# Editing a nanobody against a DnaA C-terminal domain

The surface covered by the nanobody is largely helical, with adjoining loops, and mixes hydrophobic side chains with many polar and positively charged ones. It belongs to a bacterial chromosomal replication initiator DnaA C-terminal domain-containing protein, of which the sequence shown may be a single domain. All structures and binding effects described here are computed, and however plausible, none has been measured.

Target sequence: MPDIFHAVDSVFGNDPTLARVLKIYLCRQHTVEKLKVIGTNFGISASAVSHACKRVTDRIRINSKLRKKIEKINKKLNRSRSKT

Starting nanobody: QVQLQESGGGLVQAGGSLRLSCAGSGRTSDIVRTAWFRQAPGKEREFVSSINAGGSNTVYRDSVKGRFTIARDNAANAVYLQMNSLKPEDTAVYYCAAKDQFEPDWYWGQGTQVTVSS

This is the structural model for those sequences.
Amino acid sequence: MPDIFHAVDSVFGNDPTLARVLKIYLCRQHTVEKLKVIGTNFGISASAVSHACKRVTDRIRINSKLRKKIEKINKKLNRSRSKT
Amino acid sequence: QVQLQESGGGLVQAGGSLRLSCAGSGRTSDIVRTAWFRQAPGKEREFVSSINAGGSNTVYRDSVKGRFTIARDNAANAVYLQMNSLKPEDTAVYYCAAKDQFEPDWYWGQGTQVTVSS
């Protein structure tokens, strides 16, 4: 998860509210962790994680600029290994 | 959008080996993670192993570490699960699942039966 948080902050660090929601979403996409475990990292419930991910999914469908930035983050995460 | 087909299941004696394959078709370039899950009769589906699209990050359920190896062959659009030192408790239907970068839910294959006899 730390590499996910770093990658999001590098692209969306000037919008902390959006950055937080994208961290939740990308943890769900890039890990096998249950929603409850993801929520613990952000102090929220499993249902709040689910709602946040649905919001991001809906925005990606209509916002090509956001979609392209997410694609860039995903390419970085899929190629890089965690240093730890 | 993504179709997954498992193969390689069967009946094997305890201590034996099987190699499961998951062939992907459709928009496989969007996949960020592929995983194996399993479900025994009367139990919940449980995670077994996963690998990221680049092959650099693998995760294993503790009970299969050292016995199972996940690998991917991007040229073949395939993910494999090498299962060694099989035990009767490994008996289950094994499902391949994939997650693409834009969809929150897993895409699922139809499953392949693995039966380990004692």

Residues are numbered sequentially along each chain, without an antibody numbering scheme. Each trial edits the template, meaning the best nanobody so far, and is compared with it.

## Val32→Thr and Phe102→His

With Val32→Thr in CDR1 and Phe102→His in CDR3, the nanobody is expected to be a much weaker binder, and the starting design remains the template. Its Val32 rests against target Gln29 and His30, and Phe102 against target Ile60, Arg67 and Glu71. The variant cannot be placed reliably on the target. Both edits make nonpolar contacts more polar, and either could be responsible.

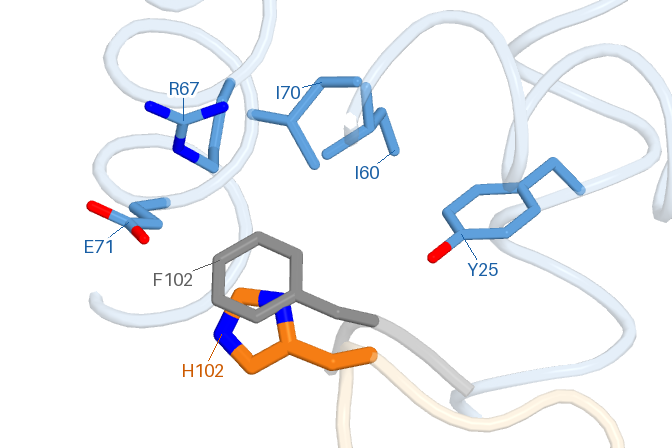
Phe102→His beside target Tyr25, Ile60, Arg67, Ile70 and Glu71, with the old side chain gray, the new one orange and target residues blue. Each close-up shows one of several predicted models, with close polar atoms joined by dashes; the text follows the consensus of the predictions, so the two can differ.

## Ser56→His and Glu103→Pro

Combining Ser56→His in CDR2 with Glu103→Pro in CDR3 is expected to give a much stronger binder, which becomes the template. His56 keeps the serine's contact with target Arg81 and adds a hydrogen bond to it. Pro103 gives up the glutamate's backbone hydrogen bond to target Gln29 and only grazes target Tyr25 and Thr57.

The surrounding loop adjusts: the bond to target Gln29 passes from the backbone of nanobody Asp100 to that of Gln101, Lys99 reaches the backbone of target Thr31, and Phe102 meets target Tyr25. Proline may stabilize this loop shape, but its contribution cannot be separated from the histidine's.

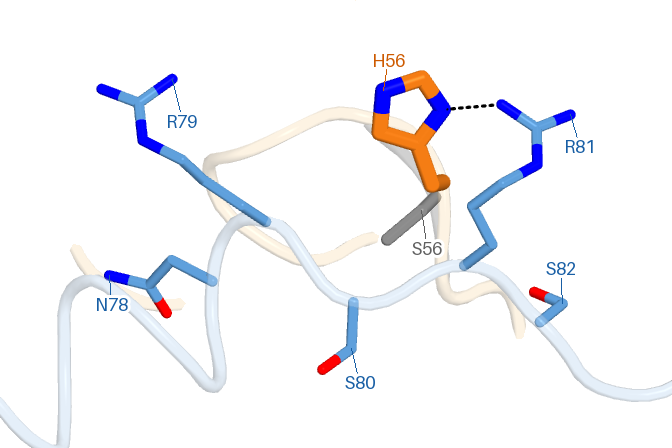
Ser56→His with target residues Asn78 to Ser82.

## Val32→His

Val32→His alone is expected to yield a much weaker binder and is not kept. The valine lies against target Gln29, whereas the histidine variant has no dependable bound arrangement. A larger, polar ring probably fits poorly where a compact hydrophobic group sits.

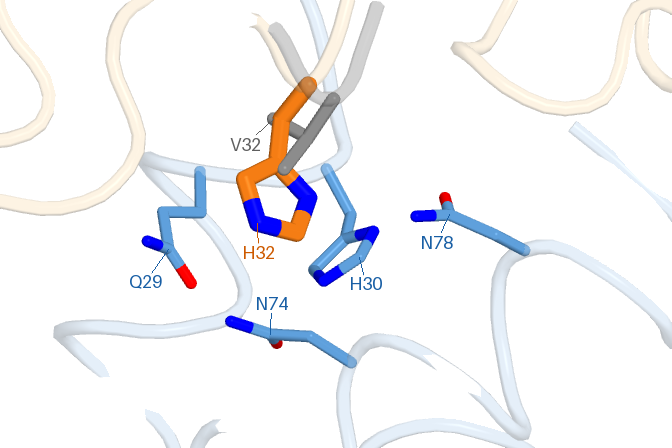
Val32→His near target Gln29, His30, Asn74 and Asn78.

## Phe102→Ile and Pro103→Asp

A much weaker binder is expected from Phe102→Ile with Pro103→Asp, so the template stands. Phe102 lies among target Tyr25, Ile60, Arg67, Ile70 and Glu71; isoleucine loses this packing and instead hydrogen-bonds through its backbone to target Tyr25 and Thr57. Asp103 restores the backbone bond to target Gln29, while nanobody Lys99 loses its bond to target Thr31. The new hydrogen bonds seem poor compensation for the aromatic packing, although losing the proline may also matter.

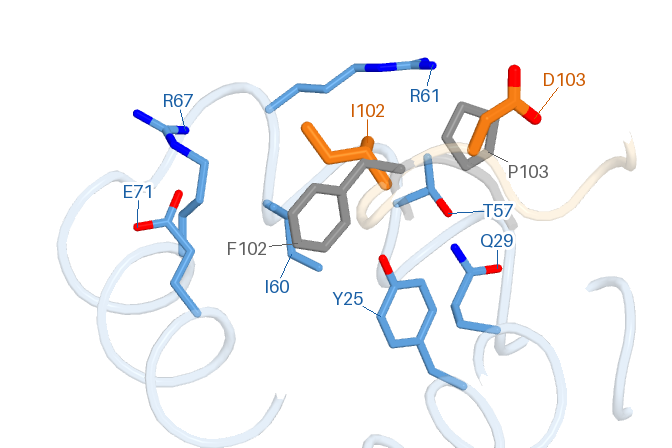
Phe102→Ile and Pro103→Asp among target residues including Tyr25, Gln29, Thr57 and Ile60.

## Ser50→Tyr and Phe102→Glu

The variant carrying Ser50→Tyr in CDR2 and Phe102→Glu is expected to be a much weaker binder and is dropped. No convincing complex emerges. Tyrosine adds bulk where Ser50 just brushes the target's Val32, and glutamate puts a charge where the phenyl ring met target Ile60 and Ile70, close to the like-charged Glu71. Either change could disrupt the fit.

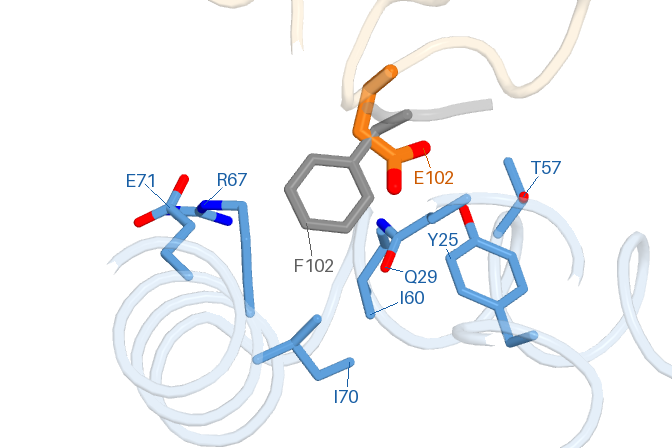
Phe102→Glu, laid onto the template's pose, near target Tyr25, Ile60, Arg67, Ile70 and Glu71.

## Lys99→Arg

Lys99→Arg in CDR3 is expected to make a stronger binder and is carried forward. Like lysine, arginine hydrogen-bonds to the backbone of target Arg28 and Thr31 and lies against Gln29. It also packs against target Arg28, despite their shared positive charge. The flat guanidinium group probably offers enough extra contact, and good enough bonding to backbone carbonyls, to outweigh the repulsion.

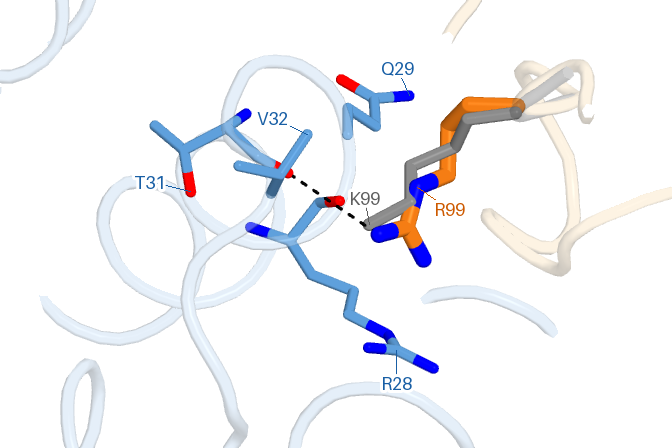
Lys99→Arg with target Arg28, Gln29, Thr31 and Val32.

## Asp100→Ser and Pro104→Asp

Together, the CDR3 edits Asp100→Ser and Pro104→Asp are expected to produce a much weaker binder, and neither is retained. Asp100 has no lasting contact with the target, but Pro104 nestles against target Tyr25, Arg28 and Gln29. The variant's position is uncertain. Exchanging that rigid, nonpolar ring for a carboxylate is the likelier cause, though the edits are not separated.

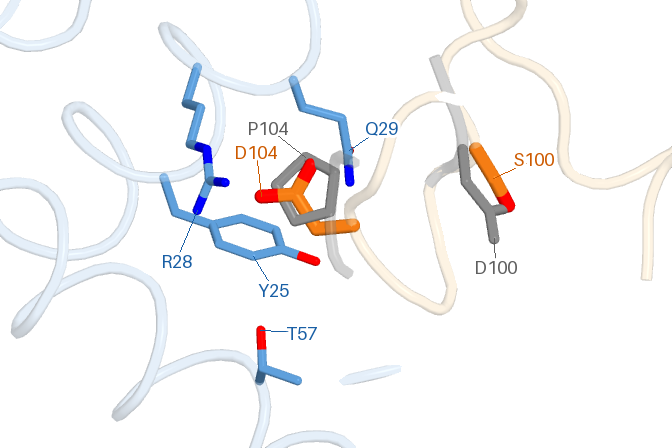
Pro104→Asp and Asp100→Ser, with target Tyr25, Arg28, Gln29 and Thr57.

## Gly54→Ser

After Gly54→Ser in CDR2, the nanobody is expected to be a weaker binder, and glycine stays. Gly54 forms a backbone-to-backbone hydrogen bond with target Asn78; serine bonds to that backbone through its side chain instead. The close main-chain approach may depend on glycine's small size and conformational freedom.

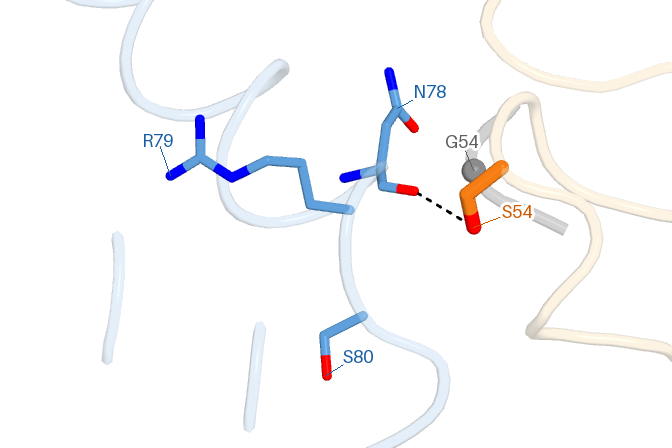
Gly54→Ser beside target Asn78, Arg79 and Ser80.

## Ala53→Pro and Asp100→Asn

A stronger binder is expected when Ala53→Pro in CDR2 accompanies Asp100→Asn, and both enter the template. Pro53 leans on target Asn78 as alanine did, and nanobody residue 100 still makes no persistent contact. The differences lie nearby: the side chain of target Asn78 gains hydrogen bonds from nanobody Asn52 and the Gly54 backbone, while nanobody Val32 and Arg33 let go of target His30. Proline may settle CDR2 around the asparagine, but removing the charge at position 100 could contribute too.

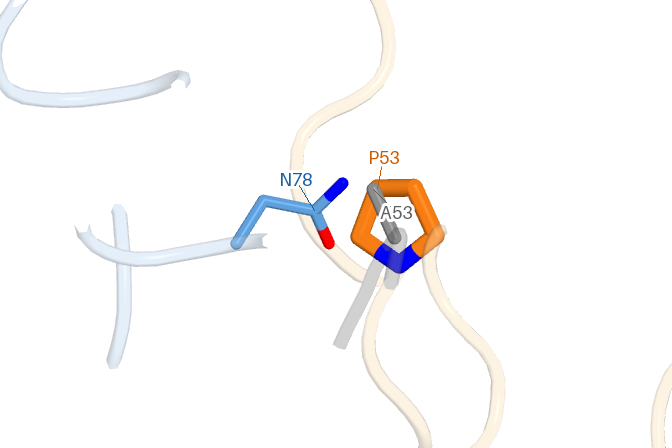
Ala53→Pro against target Asn78.

## Pro53→His and Pro104→Ile

Pro53→His with Pro104→Ile is expected to leave a much weaker binder, so both prolines remain. His53 still touches target Asn78 and adds a backbone hydrogen bond to it, and Ile104 meets the same target residues as proline. However, nanobody Asn52 loses its bonds to target Asn78, and CDR1 returns to target His30. The prolines may shape the loops in ways that similar contacts cannot replace.

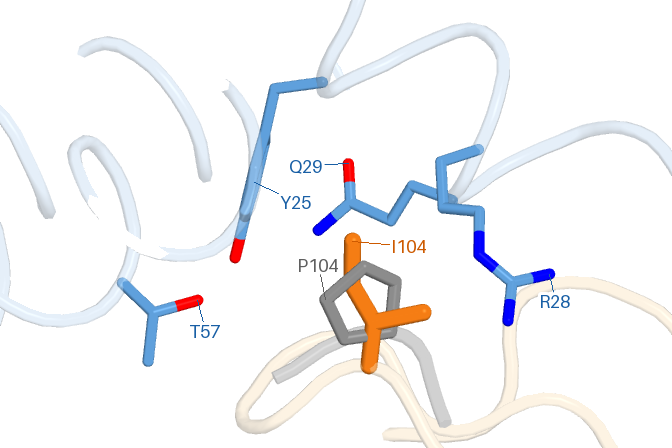
Pro104→Ile with target Tyr25, Arg28, Gln29 and Thr57.

## His56→Thr and Pro104→Ala

The pair His56→Thr and Pro104→Ala is expected to give a much weaker binder and is set aside. In the current template, His56 hydrogen-bonds to the backbone of target Asn78 and rests against Arg79. No trustworthy placement is found for the variant. Both replacements are smaller, so contact may be lost in CDR2 and CDR3 at once.

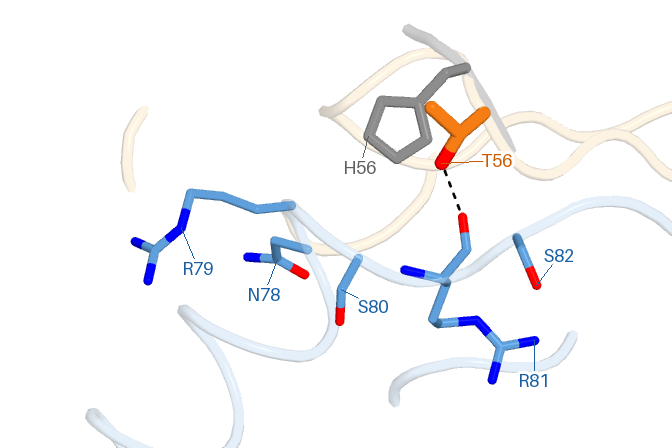
His56→Thr near target residues Asn78 to Ser82.

## Ser50→Val

With Ser50→Val, a much weaker binder is expected, and the template is unchanged. Ser50 only skims the target's Val32, yet the variant has no well-defined binding position. So slight a contact does not explain the result; a branched side chain may crowd the nanobody's own structure at the base of CDR2.

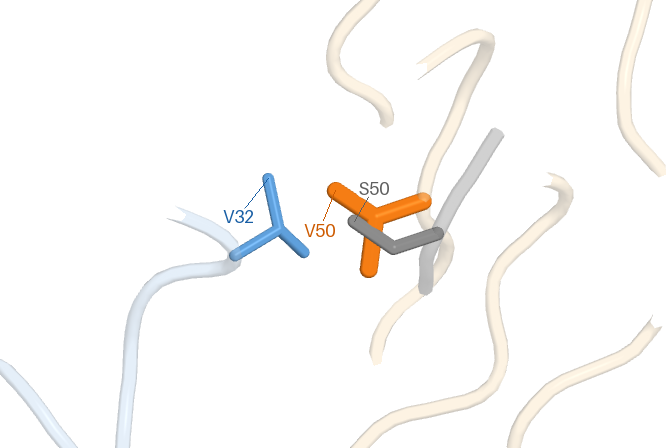
Ser50→Val beside the target's Val32.

## His56→Ser and Pro104→Asp

His56→Ser and Pro104→Asp are expected to make a much weaker binder and are not adopted. The edits remove the histidine ring from target Asn78 and Arg79 and the proline ring from target Tyr25, Arg28 and Gln29, and the complex cannot be modelled with confidence. Although target Arg28 is close by, nothing suggests that its positive charge makes aspartate welcome here.

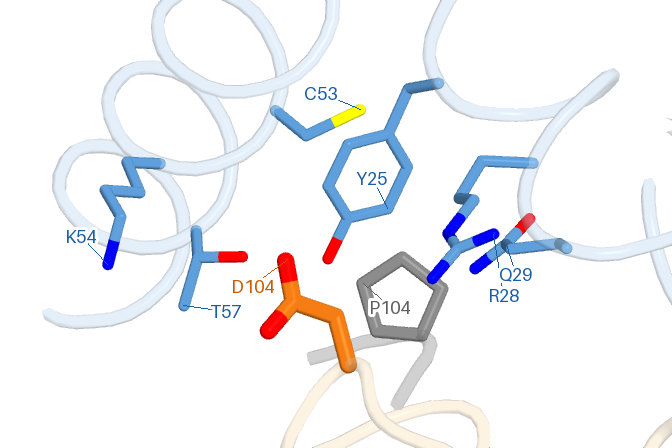
Pro104→Asp, laid onto the template's pose, near target residues including Tyr25, Arg28, Gln29 and Thr57.

## His56→Ser and Arg99→Lys

Reverting two positions, through His56→Ser and Arg99→Lys, is expected to yield a much weaker binder, and the template holds. Ser56 bonds to the backbone of target Arg79 in place of the histidine's contacts. Lys99 keeps the bond to the target Arg28 backbone but loses the packing against that residue and the bond to target Thr31. Nanobody Asn52 and Gly54 also release the side chain of target Asn78. The result agrees with the earlier preference for arginine, without showing each edit's share.

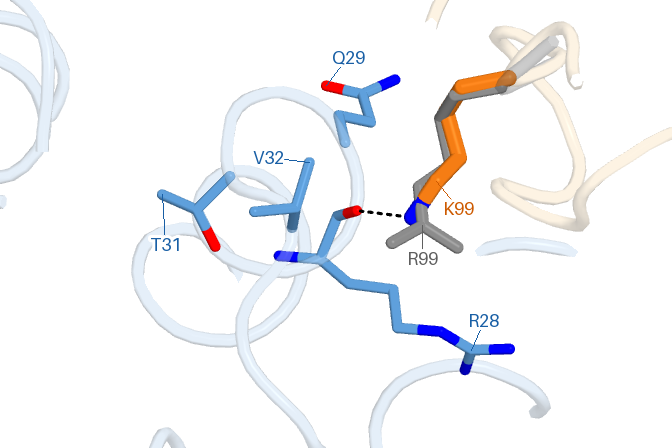
Arg99→Lys with target Arg28, Gln29, Thr31 and Val32.

## Val32→Glu and Pro104→Arg

The nanobody bearing Val32→Glu and Pro104→Arg is expected to be a much weaker binder and is discarded. Both original side chains make nonpolar contact with target Gln29, and the variant cannot be positioned reliably. Burying either charge could be costly, and arginine may also be repelled by target Arg28.

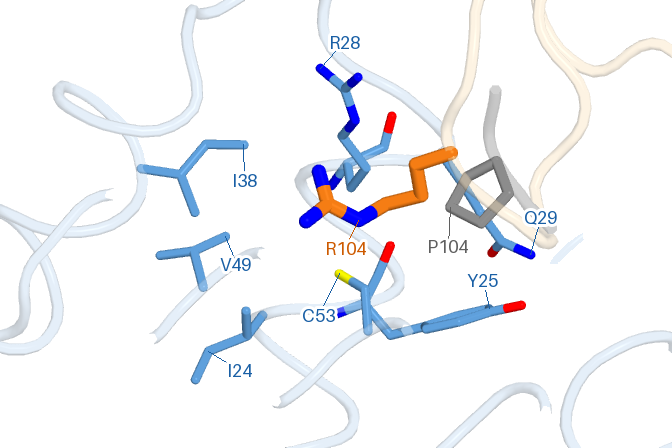
Pro104→Arg, laid onto the template's pose, among target residues including Ile24, Tyr25, Arg28 and Gln29.

## Pro104→Leu

On its own, Pro104→Leu is expected to produce a much weaker binder, so proline is retained. Leucine still lies against target Tyr25, Arg28 and Gln29, but in CDR2, Asn52 and Gly54 lose hydrogen bonds to target Asn78. Hydrophobicity alone thus appears insufficient. Proline's compact ring and restricted backbone probably help seat the whole nanobody.

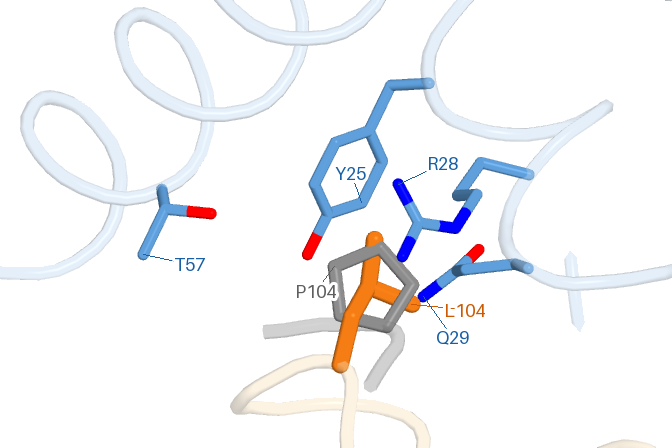
Pro104→Leu against target Tyr25, Arg28, Gln29 and Thr57.

## His56→Ser and Pro103→Val

A much weaker binder is expected from His56→Ser with Pro103→Val, and neither edit is kept. Ser56 makes only marginal contact with target Asn78. Val103 trades the proline's contact with target Thr57 for a backbone hydrogen bond to Gln29, while nanobody Phe102 and Pro104 both leave target Tyr25. Glutamate and aspartate at position 103 formed the same bond, which suggests that proline, lacking an amide hydrogen, favors a different loop arrangement. The serine may share responsibility for the outcome.

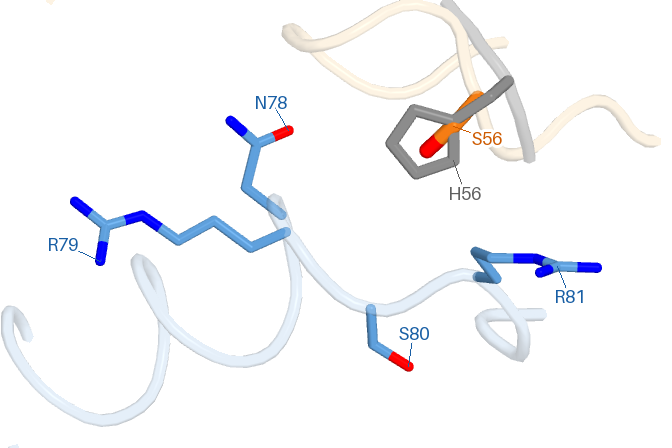
His56→Ser beside target Asn78, Arg79, Ser80 and Arg81.

## Asn52→Ser and Pro104→Ile

When Asn52→Ser in CDR2 joins Pro104→Ile, the result is expected to be a much weaker binder, leaving the template in place. Asn52 hydrogen-bonds to both the backbone and side chain of target Asn78, and serine may be too short to do so. With the proline beside target Tyr25 also gone, no credible bound arrangement remains, and the cause cannot be assigned to one edit.

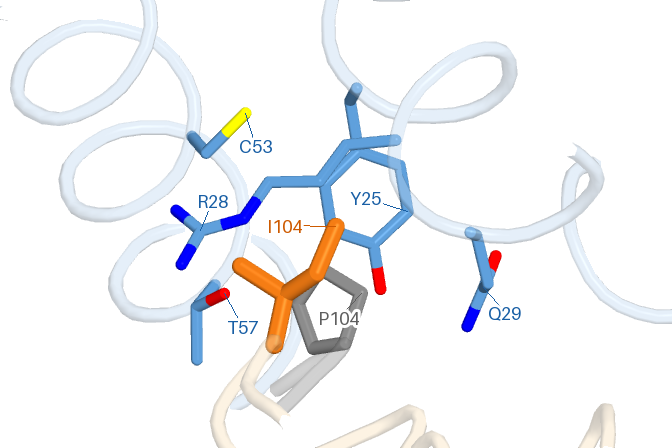
Pro104→Ile near target Tyr25, Arg28, Gln29, Cys53 and Thr57.

## Asn52→Thr

Asn52→Thr by itself is expected to give a much weaker binder and is not carried forward. The variant lacks a reliable position on the target. Asparagine's amide can donate and accept hydrogen bonds with target Asn78, and the shorter, branched threonine probably cannot reproduce that geometry.

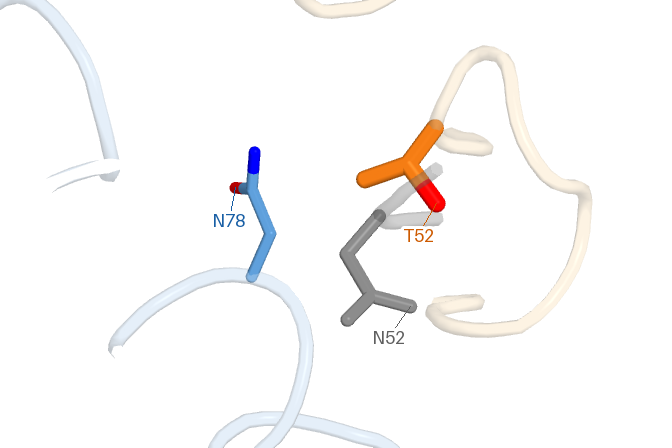
Asn52→Thr next to target Asn78.

## What the target asks of a binder

The best design carries Ala53→Pro, Ser56→His, Lys99→Arg, Asp100→Asn and Glu103→Pro. Its interface is modelled with confidence, and it is expected to be a much stronger binder than the starting nanobody.

Final nanobody: QVQLQESGGGLVQAGGSLRLSCAGSGRTSDIVRTAWFRQAPGKEREFVSSINPGGHNTVYRDSVKGRFTIARDNAANAVYLQMNSLKPEDTAVYYCAARNQFPPDWYWGQGTQVTVSS

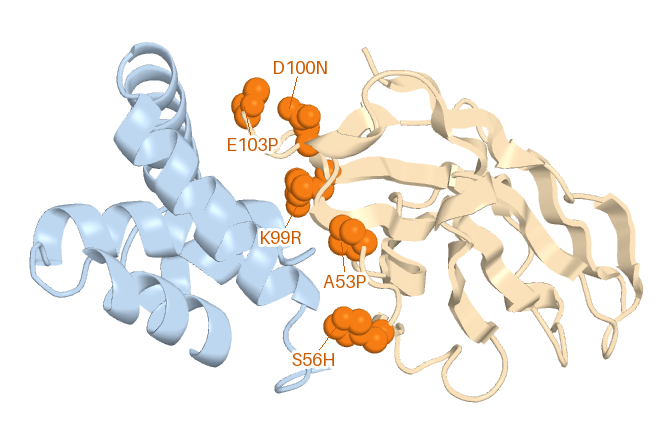
The final complex, with the target pale blue, the nanobody pale orange and side chains that differ from the start as orange spheres.

The predictions favor a firmly shaped CDR3 against the target's helices. Arg99 bonds to the backbone of target Arg28 and Thr31, Gln101 bonds to target Gln29 and Asn74, and compact Pro104 fits against target Tyr25, Arg28 and Gln29. They also favor an aromatic Phe102 beside target Tyr25, Ile60 and Ile70, and Pro103 against target Thr57, although these two positions change only in paired edits.

In CDR2, the favored residues gather around target Asn78: an amide at position 52, glycine at 54 and, on the evidence of paired edits, proline at 53 and histidine at 56. The nanobody's Val32 supplies a small hydrophobic contact with target Gln29, while its Phe47 and Trp106, which are never varied, meet the target's Val32.

The predictions disfavor bulkier residues at nanobody positions 32, 50 and 54, shortening Asn52, and replacing Pro104, even with another hydrophobic residue. Variants that put charges at positions 32, 102 or 104 also fare poorly. Despite the target's many positive charges, shape and well-placed hydrogen bonds appear to count for more than added negative charge.